The starting design was a 73-residue minibinder of two helices, and it had no reliable modelled position on its target, a probable chorismate pyruvate-lyase from Pseudomonadota. All structures here, and all gains, losses and ties, were computed rather than measured.

Target sequence: MVVTVSDAPPTFLAELSWLAEYPADLSPPLLDWLCDQGSLTRRLQAIDLDSFTVEVVAEAWQPLDAESAAYMATAAEQQVWVRDVYLHLFGQPWVQARTLIPESTLAGPGQHLQRLGDKPLGAALFRHGQPDRTPLQLGRAKATEQGEDWLWGRRSTFFLQQHPLVVMEFFLPPLLEHLQ

Starting binder: MRSSSELNEIRRAFYELQLRQLARYQKAYRRARREARRSGDRGRSEVLRRVYLRFLRDFRRFKRRFKRLLRRR

Backbone model:
């Protein structure tokens, strides 16, 4: 069953692009957060656990695009479970996140990830210690197709018993204001 | 669907791509640190040093773990 918990978002992370090089001109606080390979969920919760919530925007099967398949070292001709969420603090969305879970991962060790509901994915991935993952790759996206402002974000491929999944996390204005 | 041999080729190509991205990231880190030191921006230089050291640690861990992944079916 696909659960759409928001009527509104017609688009989610538009015009994604991934950097080949480290962007040297970002502010130190932003660099520190973007390049922290620890759990972003835990870092947000450390600010204020009581207000931390996950809003599930959508979860659905989609065809896996070729660029994403290459980034996670898997075949392009498969379906991928896409989970789109906002991570909230203080009643505001701070992070806009997308997870790509190939059908082969869901058929195997990632089976429980399709049923997360409003639980944070990071808690599941870090439950048993540090997961195997690629180094972070930084990127840019728009929050919606209609937006003109670019967000900074990051992605990484996680490996669960050699089965891949990708998590993308883009920083929204409330988080950037916190860093000022 | 891809065969086992084709998946291993995809994984090898993926690993080589990660190595190239790492090399570019290291080069950019070194440049950014040099520029921060020349400008006297101690705060920026210290954050870049921490980020770079974390990145090196994480990359070394990735290399070891992914080589083991390539050996498994």
């Amino acid at each position: 069953m696909v659960v759409t918990v928001s009527d509104a978002p017609p688009t989610f992370l538009a015009e994604l692009s991934w950097l080949a090089e480290y962007p040297a001109d970002l502010s130190p606080p932003l660099l520190d957060w973007l390049c922290d390979q620890g759990s972003l969920t835990r870092r947000l919760q450390a600010i204020d656990l009581d207000s931390f919530t996950v809003e599930v925007v959508a979860e659905a099967w989609q065809p896996l695009d070729a660029e994403s398949a290459a980034y996670m070292a898997t075949a392009a001709e498969q379906q991928v479970w896409v989970r789109d969420v906002y991570l909230h603090l203080f009643g505001q969305p701070w992070v806009q996140a997308r997870t790509l879970i190939p059908e082969s991962t869901l058929a195997g060790p990632g089976q429980h990830l399709q049923r997360l509901g409003d639980k944070p994915l990071g808690a599941a991935l870090f439950r048993h210690g540090q997961p195997d993952r690629t180094p972070l790759q930084l990127g840019r996206a728009k929050a919606t197709e209609q937006g003109e402002d670019w967000l900074w974000g990051r992605r990484s491929t996680f490996f669960l018993q050699q089965h891949p999944l990708v998590v993308m996390e883009f920083f929204l204005p409330p988080l950037l204001e916190h860093l000022q | 669907m891809r065969s086992s041999s084709e998946l291993n080729e995809i994984r090898r190509a993926f690993y080589e791509l990660q190595l190239r991205q790492l090399a570019r990231y290291q080069k950019a880190y070194r440049r950014a640190r040099r520029e921060a030191r020349r400008s006297g921006d101690r705060g920026r230089s210290e954050v870049l040093r921490r980020v770079y050291l974390r990145f090196l640690r994480d990359f070394r861990r990735f290399k070891r773990r992914f080589k083991r992944l390539l050996r498994r079916r």

Swaps are always in the binder, and each mutant was built on and compared with the best design so far.

## Mutant 1

A28I+L48W+R65N enlarged two nonpolar side chains and removed a charge, at positions without dependable contacts. The prediction flagged a possible loss of affinity. The binder remained unplaced, so contacts offered no explanation.

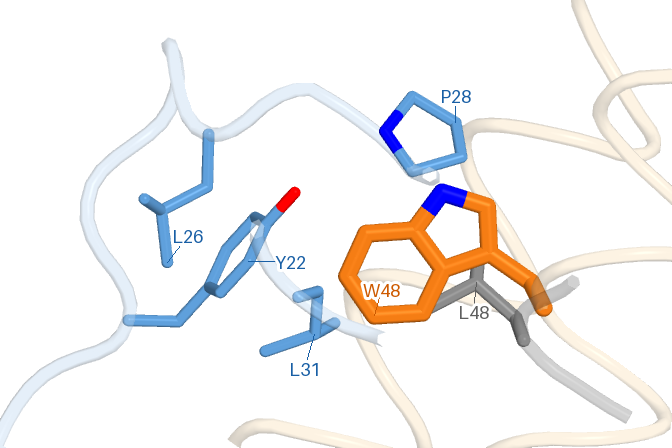
L48W near target Y22, L26, P28 and L31, with the old side chain gray, the new one orange and target residues blue. Only one of the repeated predictions is pictured each time, with dashes for its possible hydrogen bonds; some don't hold up in repeat predictions, and the text doesn't count them.

## Mutant 2

R2L+R11M+V51A+L69V replaced two arginines and trimmed two second-helix residues, none with a known partner. The mutant showed reduced predicted binding, and its placement stayed uncertain.

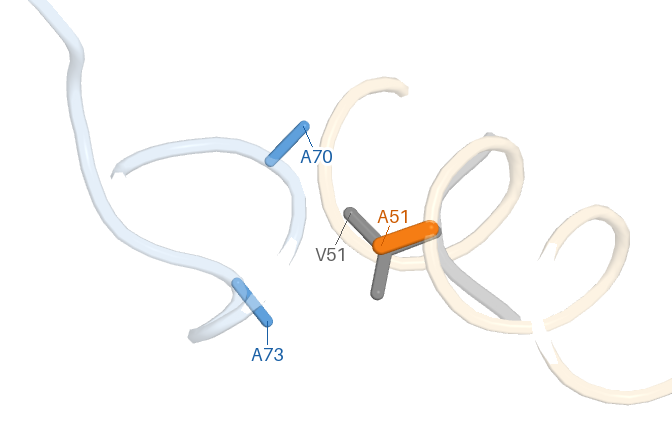
V51A near target A70 and A73, with the old binder laid onto the new pose.

## Mutant 3

R44L+V47L+R72N altered three second-helix residues whose contacts were undefined. Computed affinity went down, with no trustworthy interface to show why.

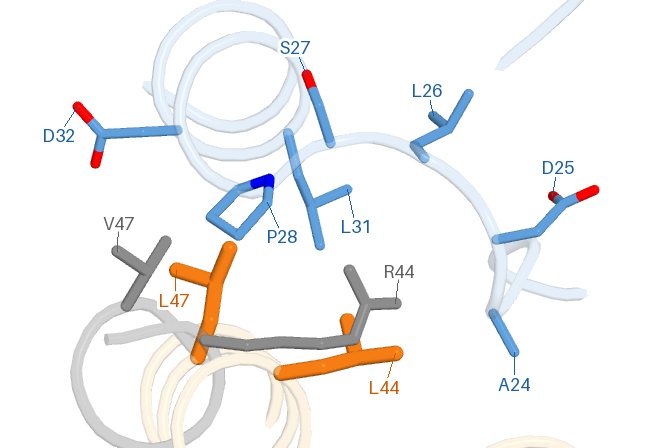
R44L+V47L beside the target stretch from A24 to P28, with L31 and D32.

## Mutant 4

R11Y+F66L+R72F added two aromatic rings and removed another, again at positions without established contacts. Predicted binding was tentatively weaker, and no clear pose emerged.

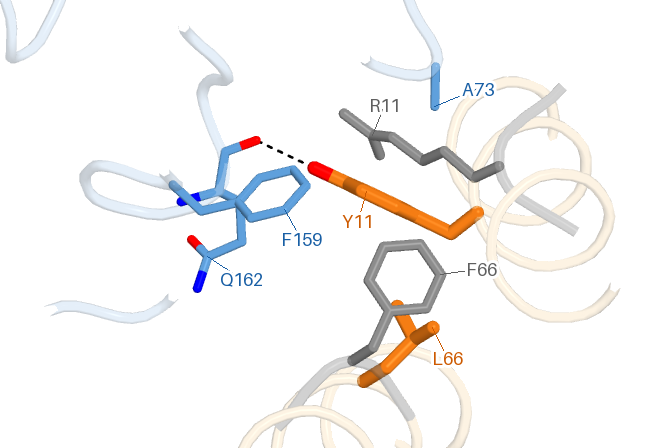
R11Y+F66L with target A73, F159 and Q162.

## Mutant 5

F14M+F55P+F66W+L69F changed four hydrophobic residues with no assigned partners. The model pointed to a possible affinity loss and left the binder unplaced. Proline may have disrupted the second helix, though its effect was not isolated.

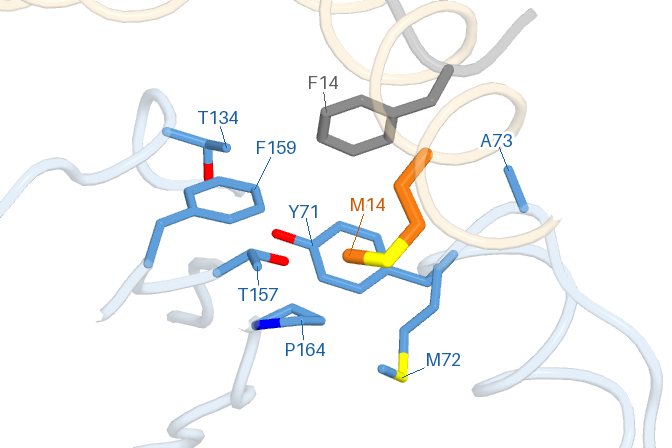
F14M among target Y71, M72, A73, T134, T157 and F159.

## Mutant 6

D58M+L69F removed an acid and enlarged a leucine, neither reliably in contact. This mutant was predicted to bind less well. It too lacked a credible pose, so the starting design stood.

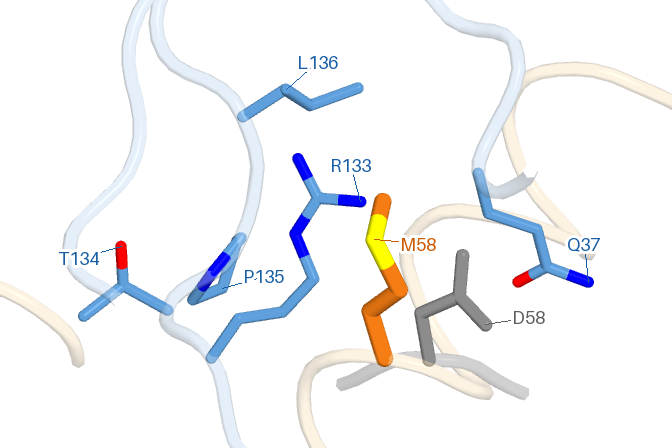
D58M near target Q37 and R133 through L136.

## Mutant 7

Q21R+A32L+Y52F+F55Q changed two residues in each helix, all without defined contacts. Computed affinity went up, and this became the best design so far.

The binder now had a definite position. R21 hydrogen-bonded to the backbone of target P135 and lay against Q137, L32 met target A24, and Q55 hydrogen-bonded to target Y22. F52 had no consistent partner. Directional polar bonds may have helped fix the pose, but the four swaps shared the credit.

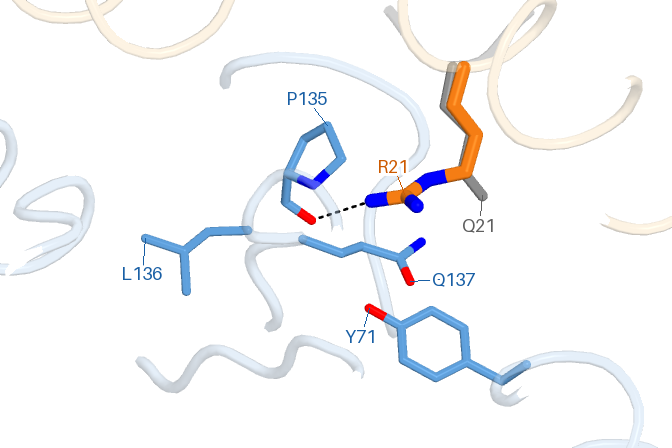
Q21R with target Y71, P135, L136 and Q137.

## Mutant 8

R2L+R11M+A28S replaced an arginine salt-bridged to target E77, another grazing target Q162, and an alanine resting on target E21. Predicted binding improved greatly, and all three swaps were kept.

S28 stayed against E21 and added a hydrogen bond to the backbone of target Y22, while L2 and M11 only brushed target A75 and A73. Binder Q18 and F52 gained contact with target T134 and Y22, respectively, although R21 lost its backbone bond and I10 left target T74. Serine plausibly suited a close approach to exposed backbone. R2L and R11M had also appeared in unsuccessful mutant 2, so any benefit from them seemed to depend on context.

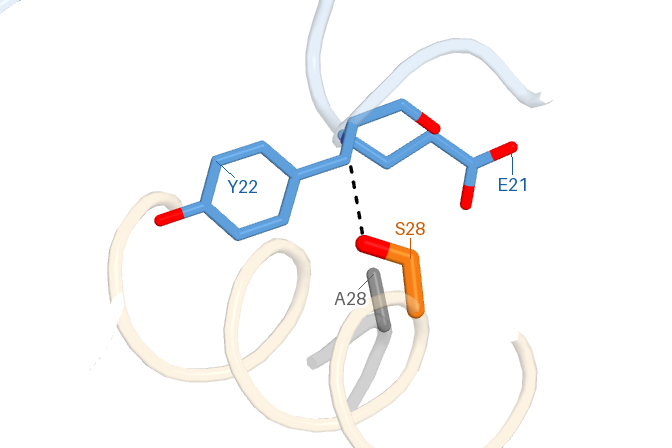
A28S beside target E21 and Y22.

## Mutant 9

V47A+V51A shortened two valines, the first touching target P28, L31 and D32, the second target Y22, L31 and C35. The calculation indicated a possible affinity gain, and the pair was carried forward.

A47 retained only P28, while A51 kept its partners. The binder's backbone at A51 and F52 now hydrogen-bonded to target Y22, and binder D58 reached target P135. Smaller side chains probably let the second helix settle closer, an advantage V51A had not shown in the unplaced mutant 2.

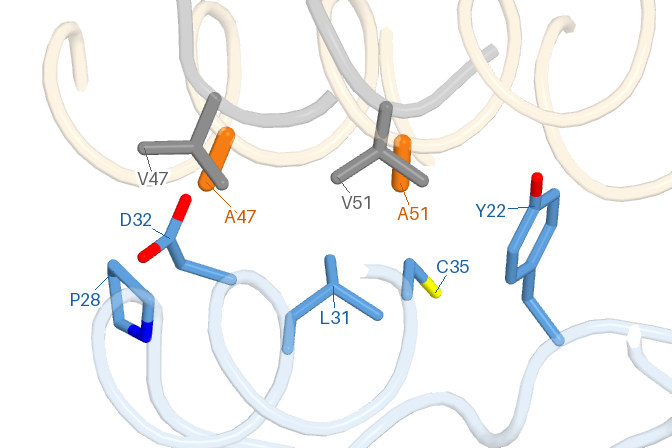
V47A+V51A against target Y22, P28, L31, D32 and C35.

## Mutant 10

Y25F+L69V changed a tyrosine that hydrogen-bonded to the backbone of target L19 and L138, and a leucine touching target F159 and Q162. The mutant showed greatly reduced predicted binding and was dropped.

F25 still lay along target A20, E21 and Y22 but lost the backbone bonds and all contact with L138. V69 kept only Q162. The tyrosine hydroxyl had bridged distant parts of the target chain, making its removal the likelier cause, though it was not tested alone.

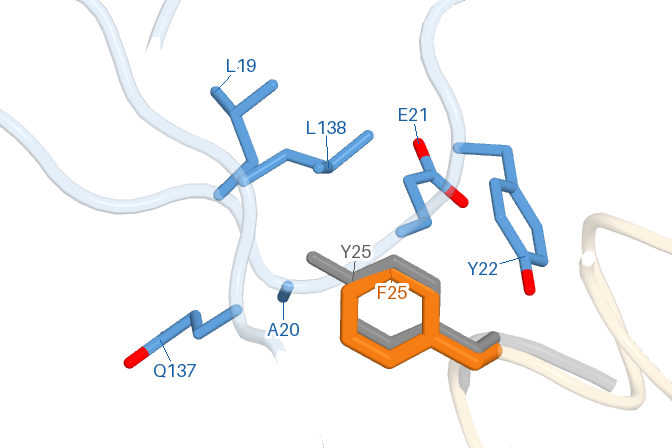
Y25F with target L19 through Y22, Q137 and L138.

## Mutant 11

Y29L+R65E replaced a ring resting on target Y22 and an arginine salt-bridged to target D132. Computed affinity fell steeply, and the mutant was discarded.

The binder no longer had a dependable pose. Glutamate facing D132 would turn attraction into repulsion, and leucine would give up an aromatic pairing. Either could have contributed.

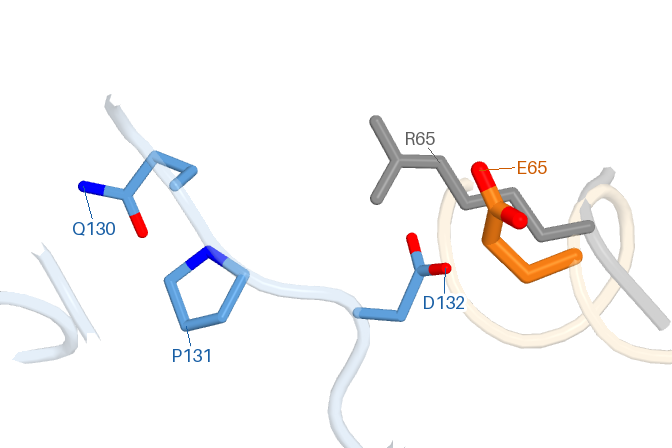
R65E near target Q130, P131 and D132, with the mutant laid onto the earlier design's pose.

## Mutant 12

In F14M+G43E+D58A, the phenylalanine had touched target Y71, M72, A73, T134 and F159, the glycine had skimmed target P28, and the aspartate had lain against target Q37 and P135. Predicted binding tentatively improved, giving a new best design so far.

M14 exchanged Y71 for T157, E43 made fuller contact with P28, and A58 kept the aspartate's partners. Binder L2 reached target S104, and L7 reached target Q162 and H163, while A51 left target Y22 and L69 left target F159. Flexible methionine may have fitted its pocket better, and alanine may have spared the cost of burying an acid. Similar changes had not rescued the unplaced mutants 5 and 6.

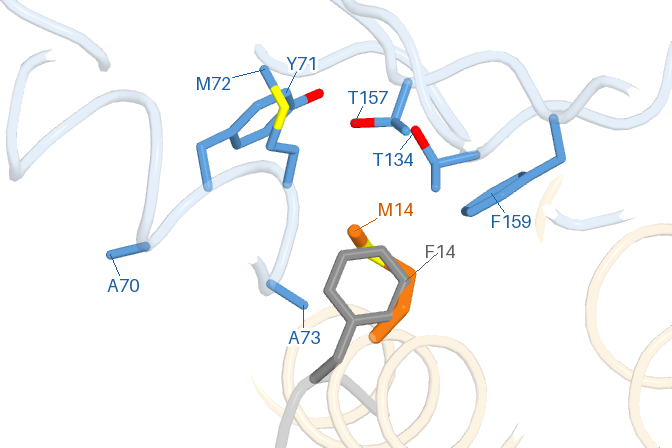
F14M among target A70 through A73, T134, T157 and F159.

## Mutant 13

R44Y+R54N+K67F replaced an arginine bonded to the backbone of target L26, another holding target D32 by a salt bridge and a backbone bond, and a lysine without steady contacts. Little change in affinity was predicted, and the swaps were not kept.

Y44 bonded to the backbone of target A24 instead, N54 merely grazed target C35 and Q37, and F67 found no partner. The D32 salt bridge thus appeared dispensable.

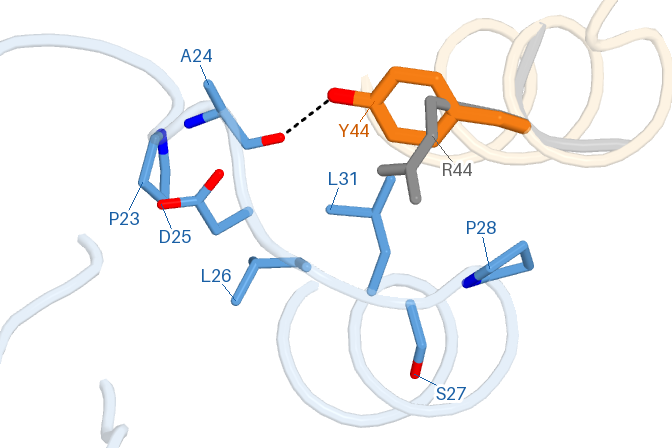
R44Y beside target P23 through P28 and L31.

## Mutant 14

L7R+L53R+R65K changed a leucine against target Q162 and H163, a leucine with no regular partner, and the arginine paired with target D132. Modelled binding was essentially unchanged, so the earlier design stayed.

R7 kept its neighbours and hydrogen-bonded to Q162, but binder N8 lost its bond to that residue, perhaps an even trade. R53 stayed free. K65 preserved the salt bridge, suggesting that either positive side chain could serve.

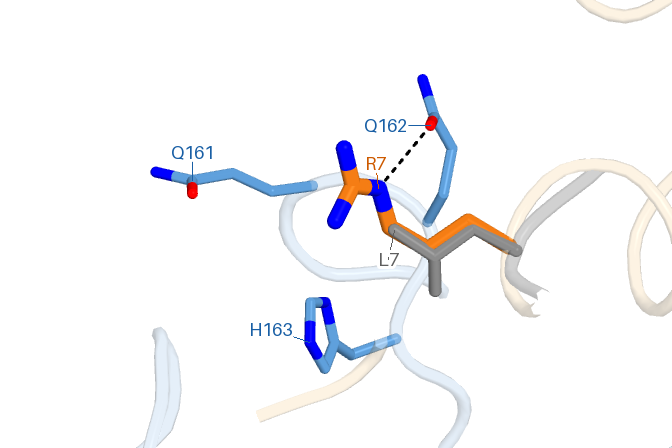
L7R with target Q161, Q162 and H163.

## Mutant 15

E43L+R54Q+L69A altered the residues contacting target P28, D32 and Q162, respectively. Computed affinity stayed about level, and nothing was carried forward.

L43 and A69 kept their partners, Q54 bonded to the backbone of target Q37, and binder N8 again lost its bond to Q162. Tolerance of alanine at 69 supported Y25F as the main fault in mutant 10, although L69 had since lost its F159 contact.

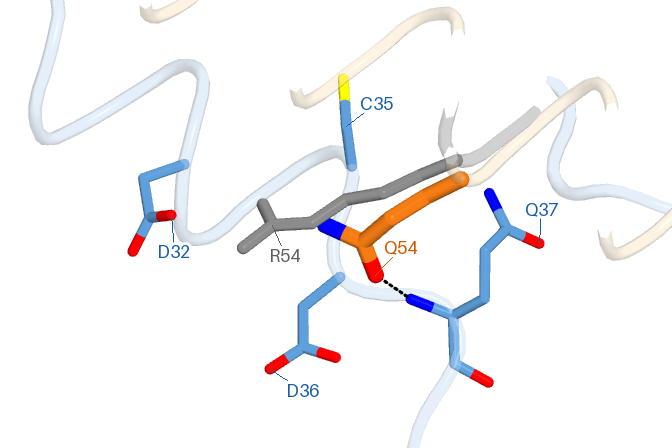
R54Q near target D32, C35, D36 and Q37.

## Mutant 16

R24A+L53R+F62Q replaced an arginine against target A20, the uninvolved leucine, and a phenylalanine touching target T134 and F159. Predicted binding was tentatively reduced, and the mutant was set aside.

A24 only brushed target A20 and E21, R53 remained free, and Q62 lost F159. Binder Q55 gave up its bond to target Y22 while meeting P135 and L136, and binder F59 left P135. Because L53R had been tolerated, and R24 lay only against A20, losing the ring at 62 seemed the likeliest cause.

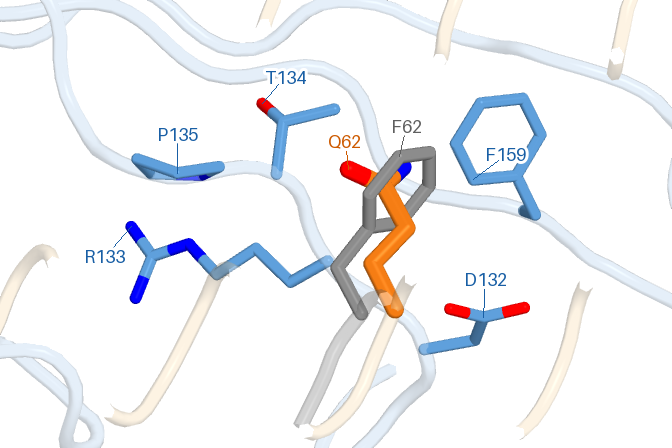
F62Q with target D132 through P135 and F159.

## Mutant 17

R24D+L32A+A58K changed residues touching, in turn, target A20, target Y22 and A24, and target Q37 and P135. The prediction suggested no real effect on affinity, and the swaps were left out.

D24 still touched A20, while A32 lost contact. K58 kept its partners and reached target R133, bringing like charges together. Binder R44 and L48 gained contacts around target Y22 to A24, possibly offsetting R21's departure from target Y71 and R31's lost salt bridge to target E21.

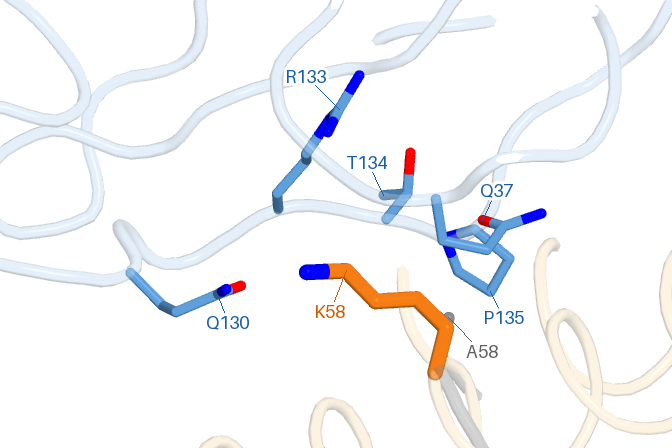
A58K near target Q37, Q130, R133, T134 and P135.

## What the target favored

Mutant 12, carrying the swaps of mutants 7, 8 and 9 as well as its own, was best overall. It had a well-defined modelled interface and far stronger predicted binding than the start.

Final binder: MLSSSELNEIMRAMYELQLRRLARYQKSYRRLRREARRSGDRERSEALRRAFLRQLRAFRRFKRRFKRLLRRR

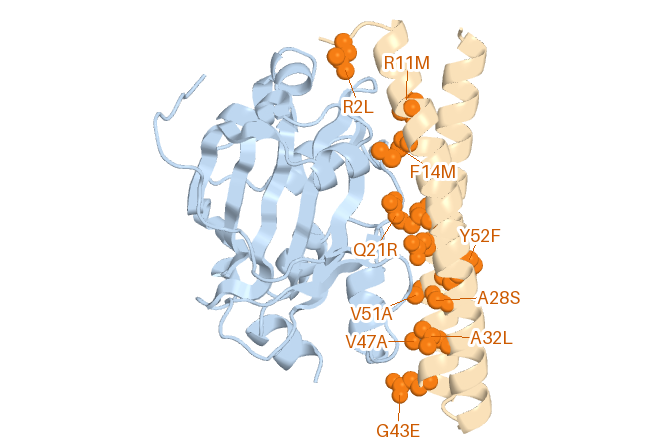
The final complex, with the target pale blue, the binder pale orange and side chains that differ from the start as orange spheres.

The predictions favored a binder spanning the target's L19 to Q37 stretch and its patch around T134, P135 and F159. In the first region, binder Y25 supplied a hydroxyl to the backbone of target L19 and L138, while binder S28, Y29, F52 and Q55 surrounded target Y22 with hydrogen bonds and rings. Small residues at binder 47 and 51 suited the target helix bearing P28 and C35. The second region took hydrophobic side chains, binder M11, M14, F59 and F62, with a positive charge at 65 facing target D132.

Binder positions 7, 24, 32, 43, 44, 54, 58 and 69 tolerated substitution, and 53 and 67 lay outside the interface. Although every swap was tested in combination, the predictions argued against removing the hydroxyl at 25, giving up the rings at 29 or 62, or placing an acid at 65.